User: The target is a deazaflavin-dependent nitroreductase from Chloroflexota: MWFNTITIWLLHSPLHGMFSGNTMVVSFTGRKSGKTYRVPVGYLRVGVTLLTVSFKRRTWWRNLRGGAPVTLRLQGKDVTAQAEVVEDEQGVVEGLKDFIGENPQARRIFGVRLGADGQLESESLQRAARDRVIVHTTMK
The starting design is an 88-residue minibinder: NDMNNELGNPSFLLFLAFNLIKTIRRLKREAKKNPKKRRELERQIRILIKVLRAILKRLKRVIPKQPKKDRKSYRKLRKEVKRKLAKL

Predicted complex (target, then binder):
């Protein structure tokens, strides 16, 4: 299946409106290769920042460590932005809370349970954060 | 290498799948309300259902590669997507 290629093609087509409210393409230069990478990602908007959740074991986000310029294909437009990566457990916990607050369905996807008080259960939230990173893209 | 993108990330695939279900449901409602656009909207729905089926197929290959502790949860969510697709 040519899923990555089809998703990128759709986001650059007149049909982008079917996805572009929650999916974008992040384009950046690989630090070692000099090659341009185009990665479809999910996102949620929190203010001027877009949040993407990924796993530590995946490699694409490593090119963004320490900050990097990116181009976003976002809601039918190309937008320049600055990418930052949050890798520390407490920072990822806060990002997961923000993401779930904007999209409560994401709680189940991240494996975060509700406690008896209706709040996010601390142990499952910390466990989810240990495996993950948050990529912030801030538009300029 | 599938680690240099999100196509091997079951969380991304599930996020996309649930959002596609919402979009397909919205387009179905719009098609019912707007006879002039119904044919075009139904064509778009068929494309999105095809994409959703491809995501389910990819999840079937991706989930066994995940840490054992997470596989049952991902299989449950995939089954939920599959059930919702069957109702579309």
């Amino acid at each position: 299946m040519w899923f990555n290629t089809i998703t990128i093609w759709l986001l650059h087509s007149p049909l982008h409106g079917m996805f572009s409210g929650n999916t974008m393409v992040v384009s950046f230069t690989g630090r070692k290769s000099g090659k341009t990478y185009r990665v479809p990602v999910g996102y949620l908007r929190v203010g001027v920042t877009l949040l993407t959740v990924s796993f530590k074991r995946r490699t694409w986000w490593r090119n963004l460590r320490g900050g990097a310029p990116v181009t976003l294909r976002l809601q039918g437009k190309d937008v320049t932005a600055q990418a930052e990566v949050v890798e520390d457990e407490q920072g990822v916990v806060e990002g997961l809370k923000d993401f779930i607050g904007e999209n409560p369905q994401a709680r189940r996807i991240f494996g975060v349970r509700l406690g008896a008080d209706g709040q996010l259960e601390s142990e499952s939230l910390q466990r989810a954060a240990r495996d993950r990173v948050i990529v912030h893209t801030t538009m300029k | 290498n599938d680690m240099n993108n999100e196509l091997g990330n079951p969380s991304f695939l599930l996020f996309l799948a649930f959002n596609l279900i919402k979009t397909i449901r919205r387009l179905k409602r719009e098609a019912k309300k707007n006879p002039k656009k119904r044919r075009e909207l139904e064509r778009q729905i068929r494309i999105l259902i095809k994409v959703l089926r491809a995501i389910l197929k990819r999840l079937k290959r991706v989930i066994p590669k995940q840490p054992k502790k997470d596989r049952k949860s991902y299989r449950k969510l995939r089954k939920e997507v599959k059930r919702k697709l069957a109702k579309l």
Where do they meet?

Advisor: The binder's opening loop runs along target Arg57 to Trp60. Its first helix lies across target Pro40 to Gly42, Phe99 and Ile109, its second covers target Phe3, Met18 and Phe19, and its third reaches target Arg108 and Asp131. Every structure and binding outcome here is computed, not measured.

User: What does binder Phe12 to Leu do?

Advisor: It is predicted to impair binding greatly. The ring spans target Pro40, Val41 and Gly42, whereas leucine reaches only Val41. The binder's opening loop also loses hydrogen bonds, so the broad ring may help seat it.

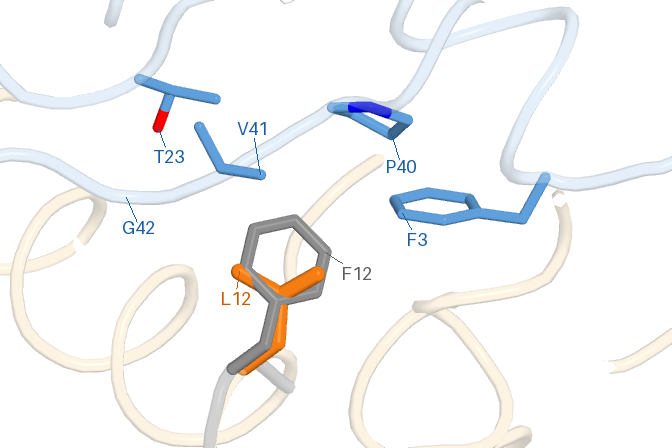
Binder Phe12 to Leu near target Pro40, Val41 and Gly42, with the old side chain gray, the new one orange and target residues blue. Dashes in these pictures mark polar contacts in a single prediction; the discussion ignores those that don't recur across predictions.

User: And binder Ser73 to Arg?

Advisor: This mutant is a better predicted binder and becomes the running best. Serine in the third helix only grazes target Arg108. Arginine hydrogen-bonds to the backbone of target Ile109 and rests against Gly111, which apparently outweighs having the positive target Arg132 nearby.

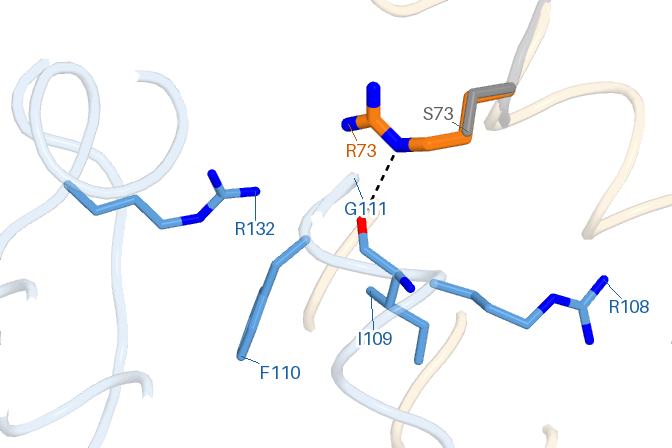
Binder Ser73 to Arg near target Ile109, Gly111 and Arg132.

User: What about binder Leu14 to Phe with Gln44 to Tyr?

Advisor: Predicted binding is about the same, so neither is kept. Position 14 still meets target Ile109, while Tyr44 adds target Leu15 to the existing Met18 contact without evident benefit.

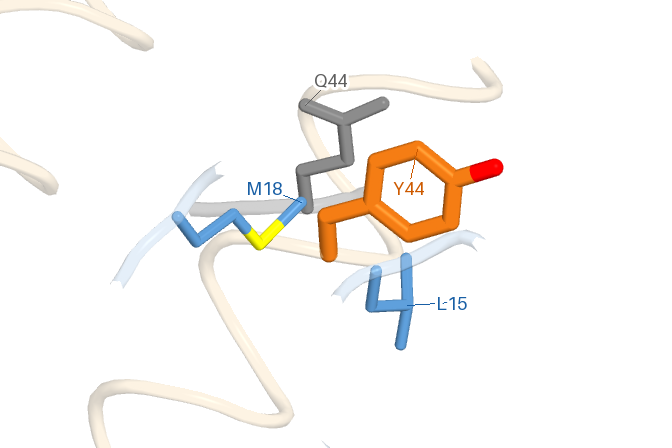
Binder Gln44 to Tyr near target Leu15 and Met18.

User: Binder Met3 to Leu?

Advisor: The prediction hardly moves. Leucine gives up packing against target Arg57 but retains Arg58 and the backbone hydrogen bonds to Thr59.

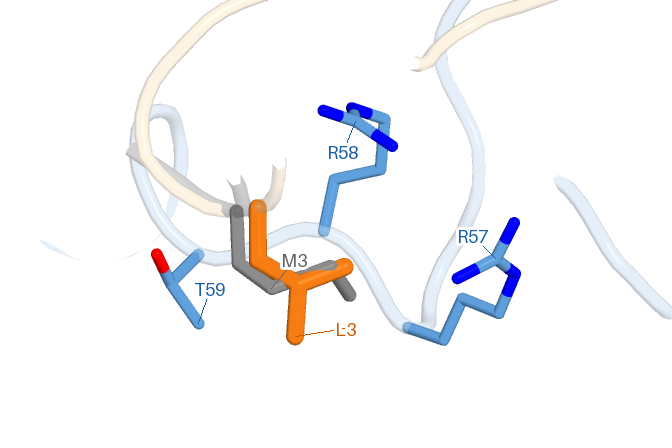
Binder Met3 to Leu near target Arg57, Arg58 and Thr59.

User: How do binder Leu7 to Ile and Gly8 to Ala fare?

Advisor: Together they make a poorer predicted binder. Both positions keep their partners, target Phe3 and Asn4 for Ile7 and Arg58 for Ala8. However, binder Met3 and Asn5 each lose a hydrogen bond, and Glu6 its salt bridge. Branching near the backbone or losing glycine's flexibility could distort the loop, but the effects cannot be separated.

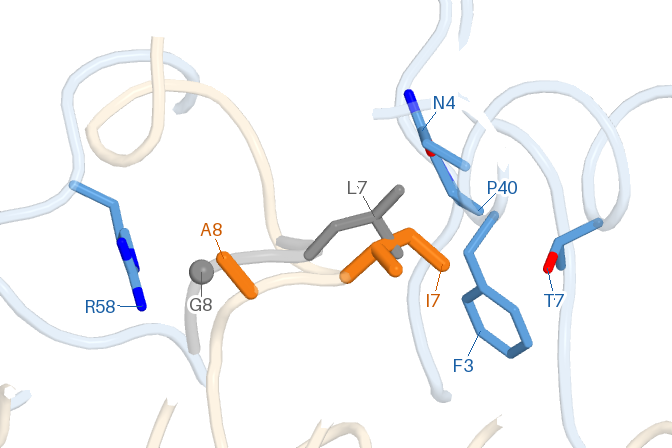
Binder Leu7 to Ile and Gly8 to Ala near target Phe3, Asn4 and Arg58.

User: Binder Met3 to Glu?

Advisor: It is an equivalent predicted binder. Packing shifts from target Arg57 and Arg58 to Thr59, and the backbone hydrogen bonds survive again, suggesting that the main chain matters most here.

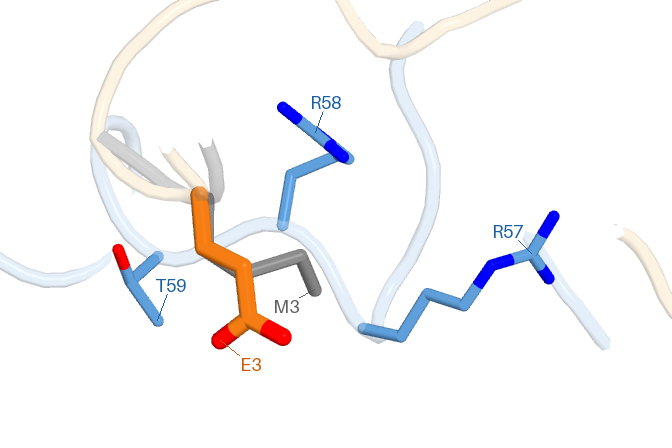
Binder Met3 to Glu near target Arg57, Arg58 and Thr59.

User: Binder Asn5 to Ser?

Advisor: Predicted binding holds steady. This residue bonds to target Arg58 through its backbone, which serine does as well.

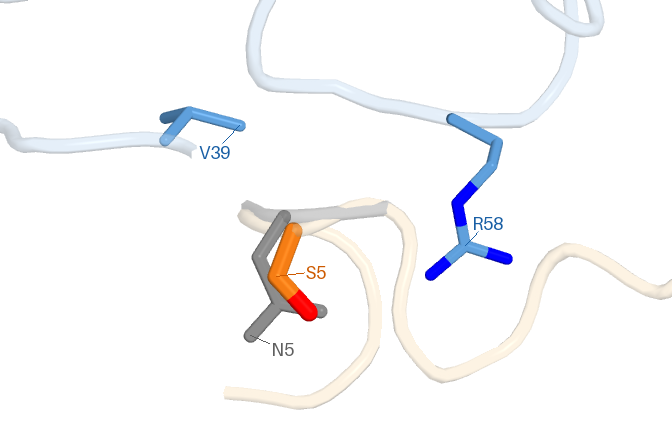
Binder Asn5 to Ser near target Val39 and Arg58.

User: What of binder Asn5 to Val with Phe15 to Val?

Advisor: The mutant is a far poorer predicted binder. Val5 loses the backbone bond to target Arg58, as does binder Asp2. Phe15 lies against target Asn22, Gly42 and Phe99, while the short Val15 meets only Ile109. An unfilled space and a disturbed loop are both plausible causes.

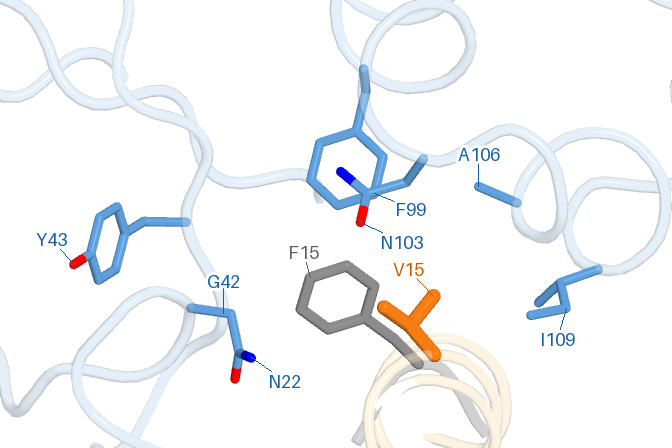
Binder Phe15 to Val near target Asn22, Gly42, Phe99 and Ile109.

User: Binder Leu48 to Phe?

Advisor: Little changes in predicted binding. Either side chain covers target Met18 and Phe19 from the second helix, so this greasy patch seems to accept both shapes.

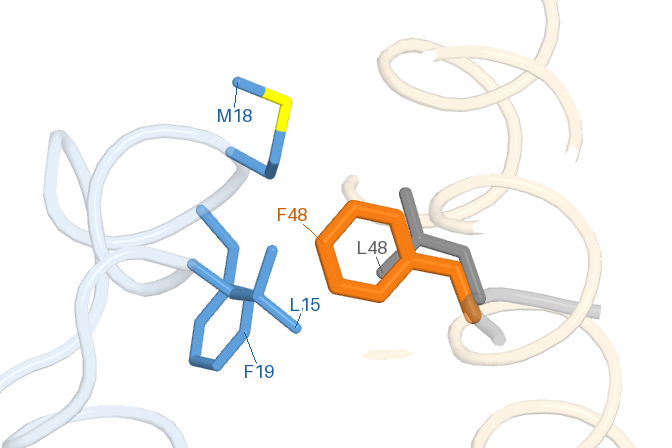
Binder Leu48 to Phe near target Met18 and Phe19.

User: And binder Glu6 to Asn with Leu48 to Tyr?

Advisor: This pair is predicted to impair binding. Glu6 hydrogen-bonds to target Ser54 and Trp60 and forms a salt bridge with Arg58. Shorter, neutral asparagine bonds to the backbone of target Pro40 instead, and binder Asp2 and Met3 lose their backbone bonds. The loop probably loses an anchor, though Tyr48 also drops target Phe19 and may contribute.

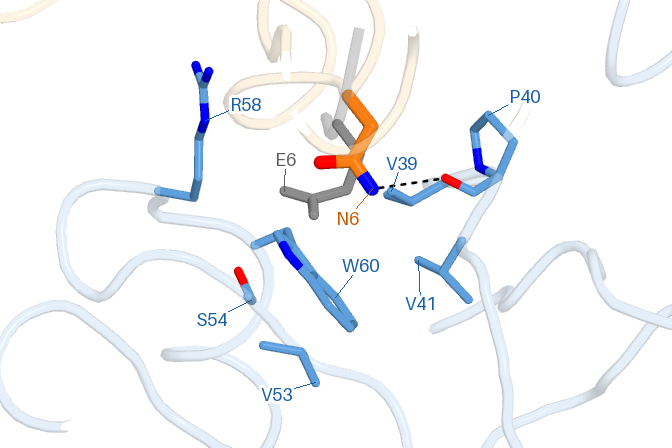
Binder Glu6 to Asn near target Pro40, Ser54, Arg58 and Trp60.

User: Binder Leu7 to Tyr with Leu16 to Ala?

Advisor: The mutant is a comparable predicted binder. Tyrosine keeps target Phe3 and Asn4, adding Pro40 and a hydrogen bond to Thr7. Leu16 only brushes the target in the running best, and alanine makes no lasting contact. The replacements may be neutral or may cancel.

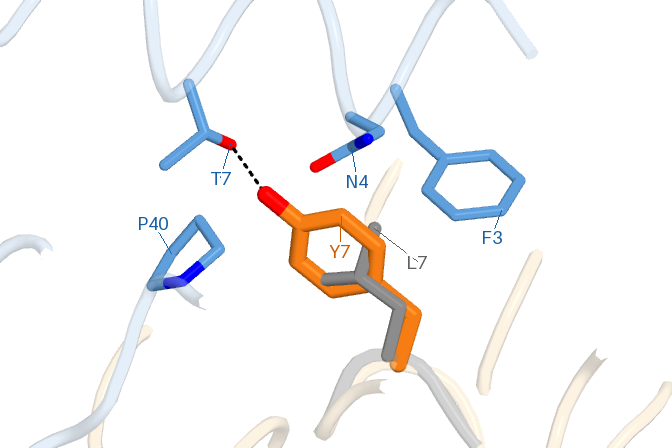
Binder Leu7 to Tyr near target Phe3, Asn4, Thr7 and Pro40.

User: Binder Asn5 to Ser with Leu7 to Phe?

Advisor: Predicted binding stays about level. Ser5 keeps its bond to target Arg58, and Phe7 extends leucine's packing to target Thr7 and Pro40. Binder Glu6 loses its salt bridge and Phe12 its Pro40 contact, perhaps offsetting that gain.

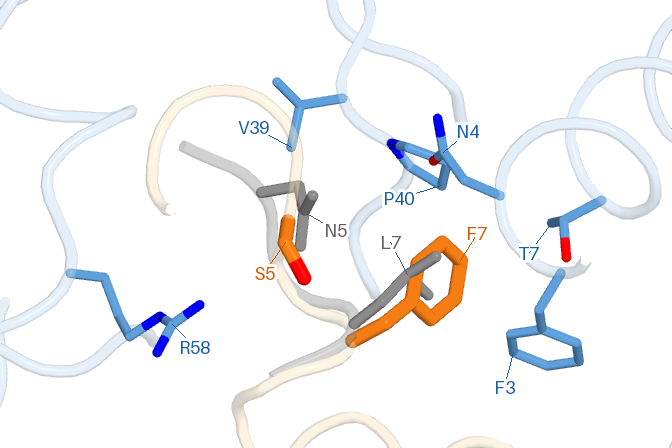
Binder Leu7 to Phe and Asn5 to Ser near target Phe3, Thr7, Pro40 and Arg58.

User: What about binder Asn4 to His with Arg61 to Lys?

Advisor: They leave predicted binding much as it is. Histidine gives up asparagine's hydrogen bond to target Thr59 and only skims the surface, while binder Asp2 gains a salt bridge to target Arg58. Neither residue at position 61 makes steady contact.

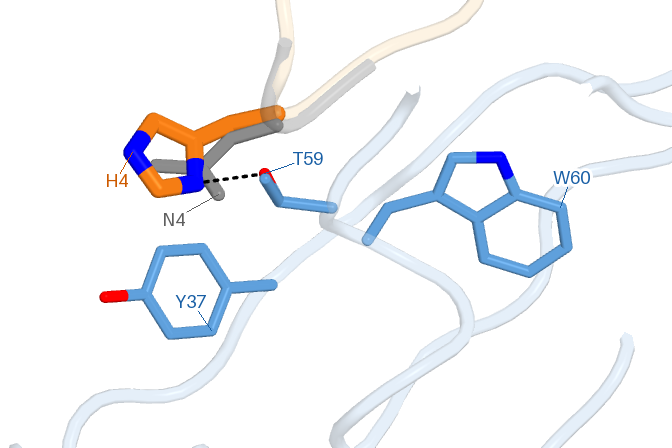
Binder Asn4 to His near target Thr59 and Trp60.

User: Binder Asn4 to Asp?

Advisor: No real change in binding is predicted. Aspartate touches target Tyr37 and bonds to Thr59 through its backbone, so asparagine's amide appears dispensable.

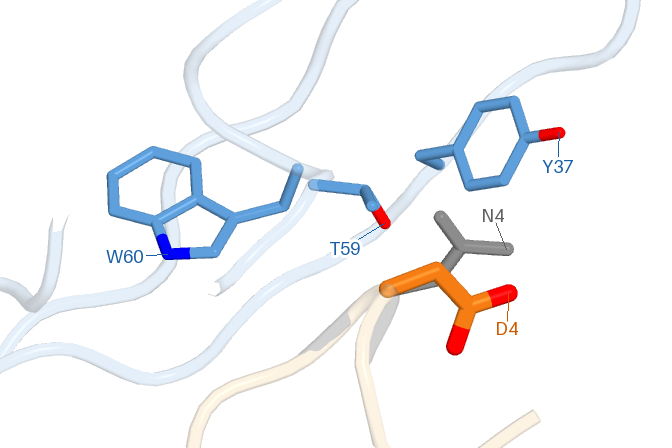
Binder Asn4 to Asp near target Tyr37 and Thr59.

User: Binder Glu6 to Pro with Leu16 to Tyr?

Advisor: The result is a poorer predicted binder. Proline rests on target Pro40 but cannot supply glutamate's bonds to Ser54, Arg58 and Trp60, and binder Met3 and Asn5 lose backbone bonds. Tyr16 gains firmer contact with target Phe19. The loop damage points to losing Glu6, although that replacement never appears alone.

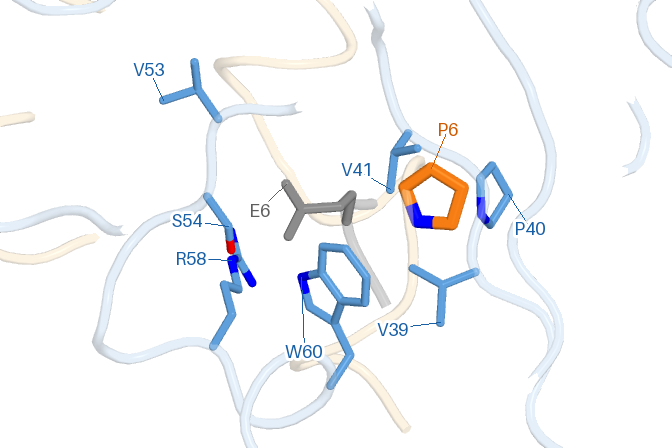
Binder Glu6 to Pro near target Pro40, Ser54, Arg58 and Trp60.

User: And binder Asn4 to Met with Ser11 to Asp?

Advisor: These are predicted to improve binding, and both join Arg73 in the running best. Methionine trades the hydrogen bond to target Thr59 for packing against Tyr37, Thr59 and Trp60, an aromatic surface suited to its flexible, nonpolar chain. Aspartate turns serine's hydrogen bond with target Arg132 into a salt bridge and touches Phe55, Ile109 and Phe110. Either or both could account for the gain.

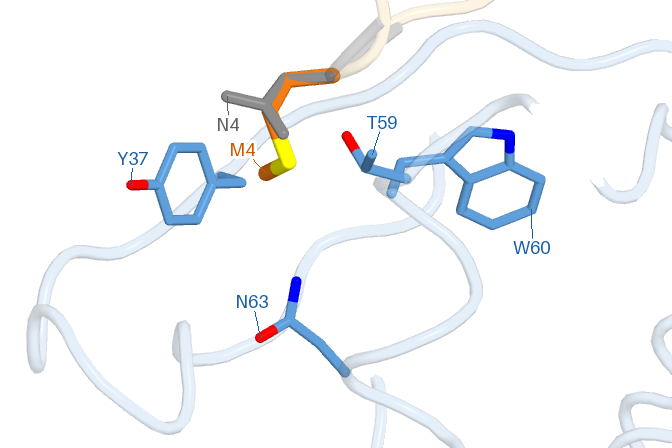
Binder Asn4 to Met near target Tyr37, Thr59 and Trp60.

User: Binder Pro67 to Gly?

Advisor: It is a similar predicted binder, so proline stays. Glycine loses the packing against target Arg57, which seems to contribute little.

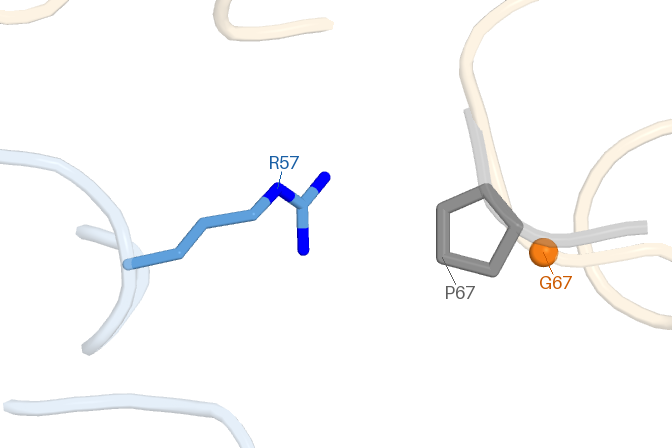
Binder Pro67 to Gly near target Arg57.

User: Which design is best overall?

Advisor: The one carrying Ser73 to Arg, Asn4 to Met and Ser11 to Asp. It is a better predicted binder than the start, with a confidently modelled interface.
Its sequence is: NDMMNELGNPDFLLFLAFNLIKTIRRLKREAKKNPKKRRELERQIRILIKVLRAILKRLKRVIPKQPKKDRKRYRKLRKEVKRKLAKL

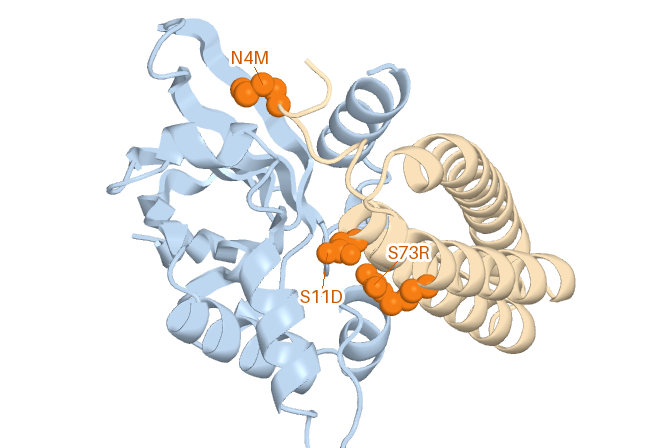
The final complex, with the target pale blue, the binder pale orange and side chains that differ from the start as orange spheres.

User: What does this target want from a binder?

Advisor: The predictions favor an aromatic ring at binder position 12 over target Pro40 to Gly42, and probably another at 15 against Phe99. They favor an opening loop whose backbone bonds to target Arg58 and Thr59, with binder Glu6 reaching Ser54, Arg58 and Trp60. Arginine suits binder position 73, beside the backbone of target Ile109. Binder Met4 against target Tyr37 and Trp60 is favored in combination with Asp11 facing Arg132.

Binder positions 3 and 67 tolerate the replacements tried, and extra bulk at 7, 14, 44 or 48 brings no clear predicted gain. The predictions argue against shrinking binder Phe12 and, less certainly because those replacements come paired, against shrinking Phe15, replacing Glu6, or crowding the loop with Val5 or with Ile7 and Ala8.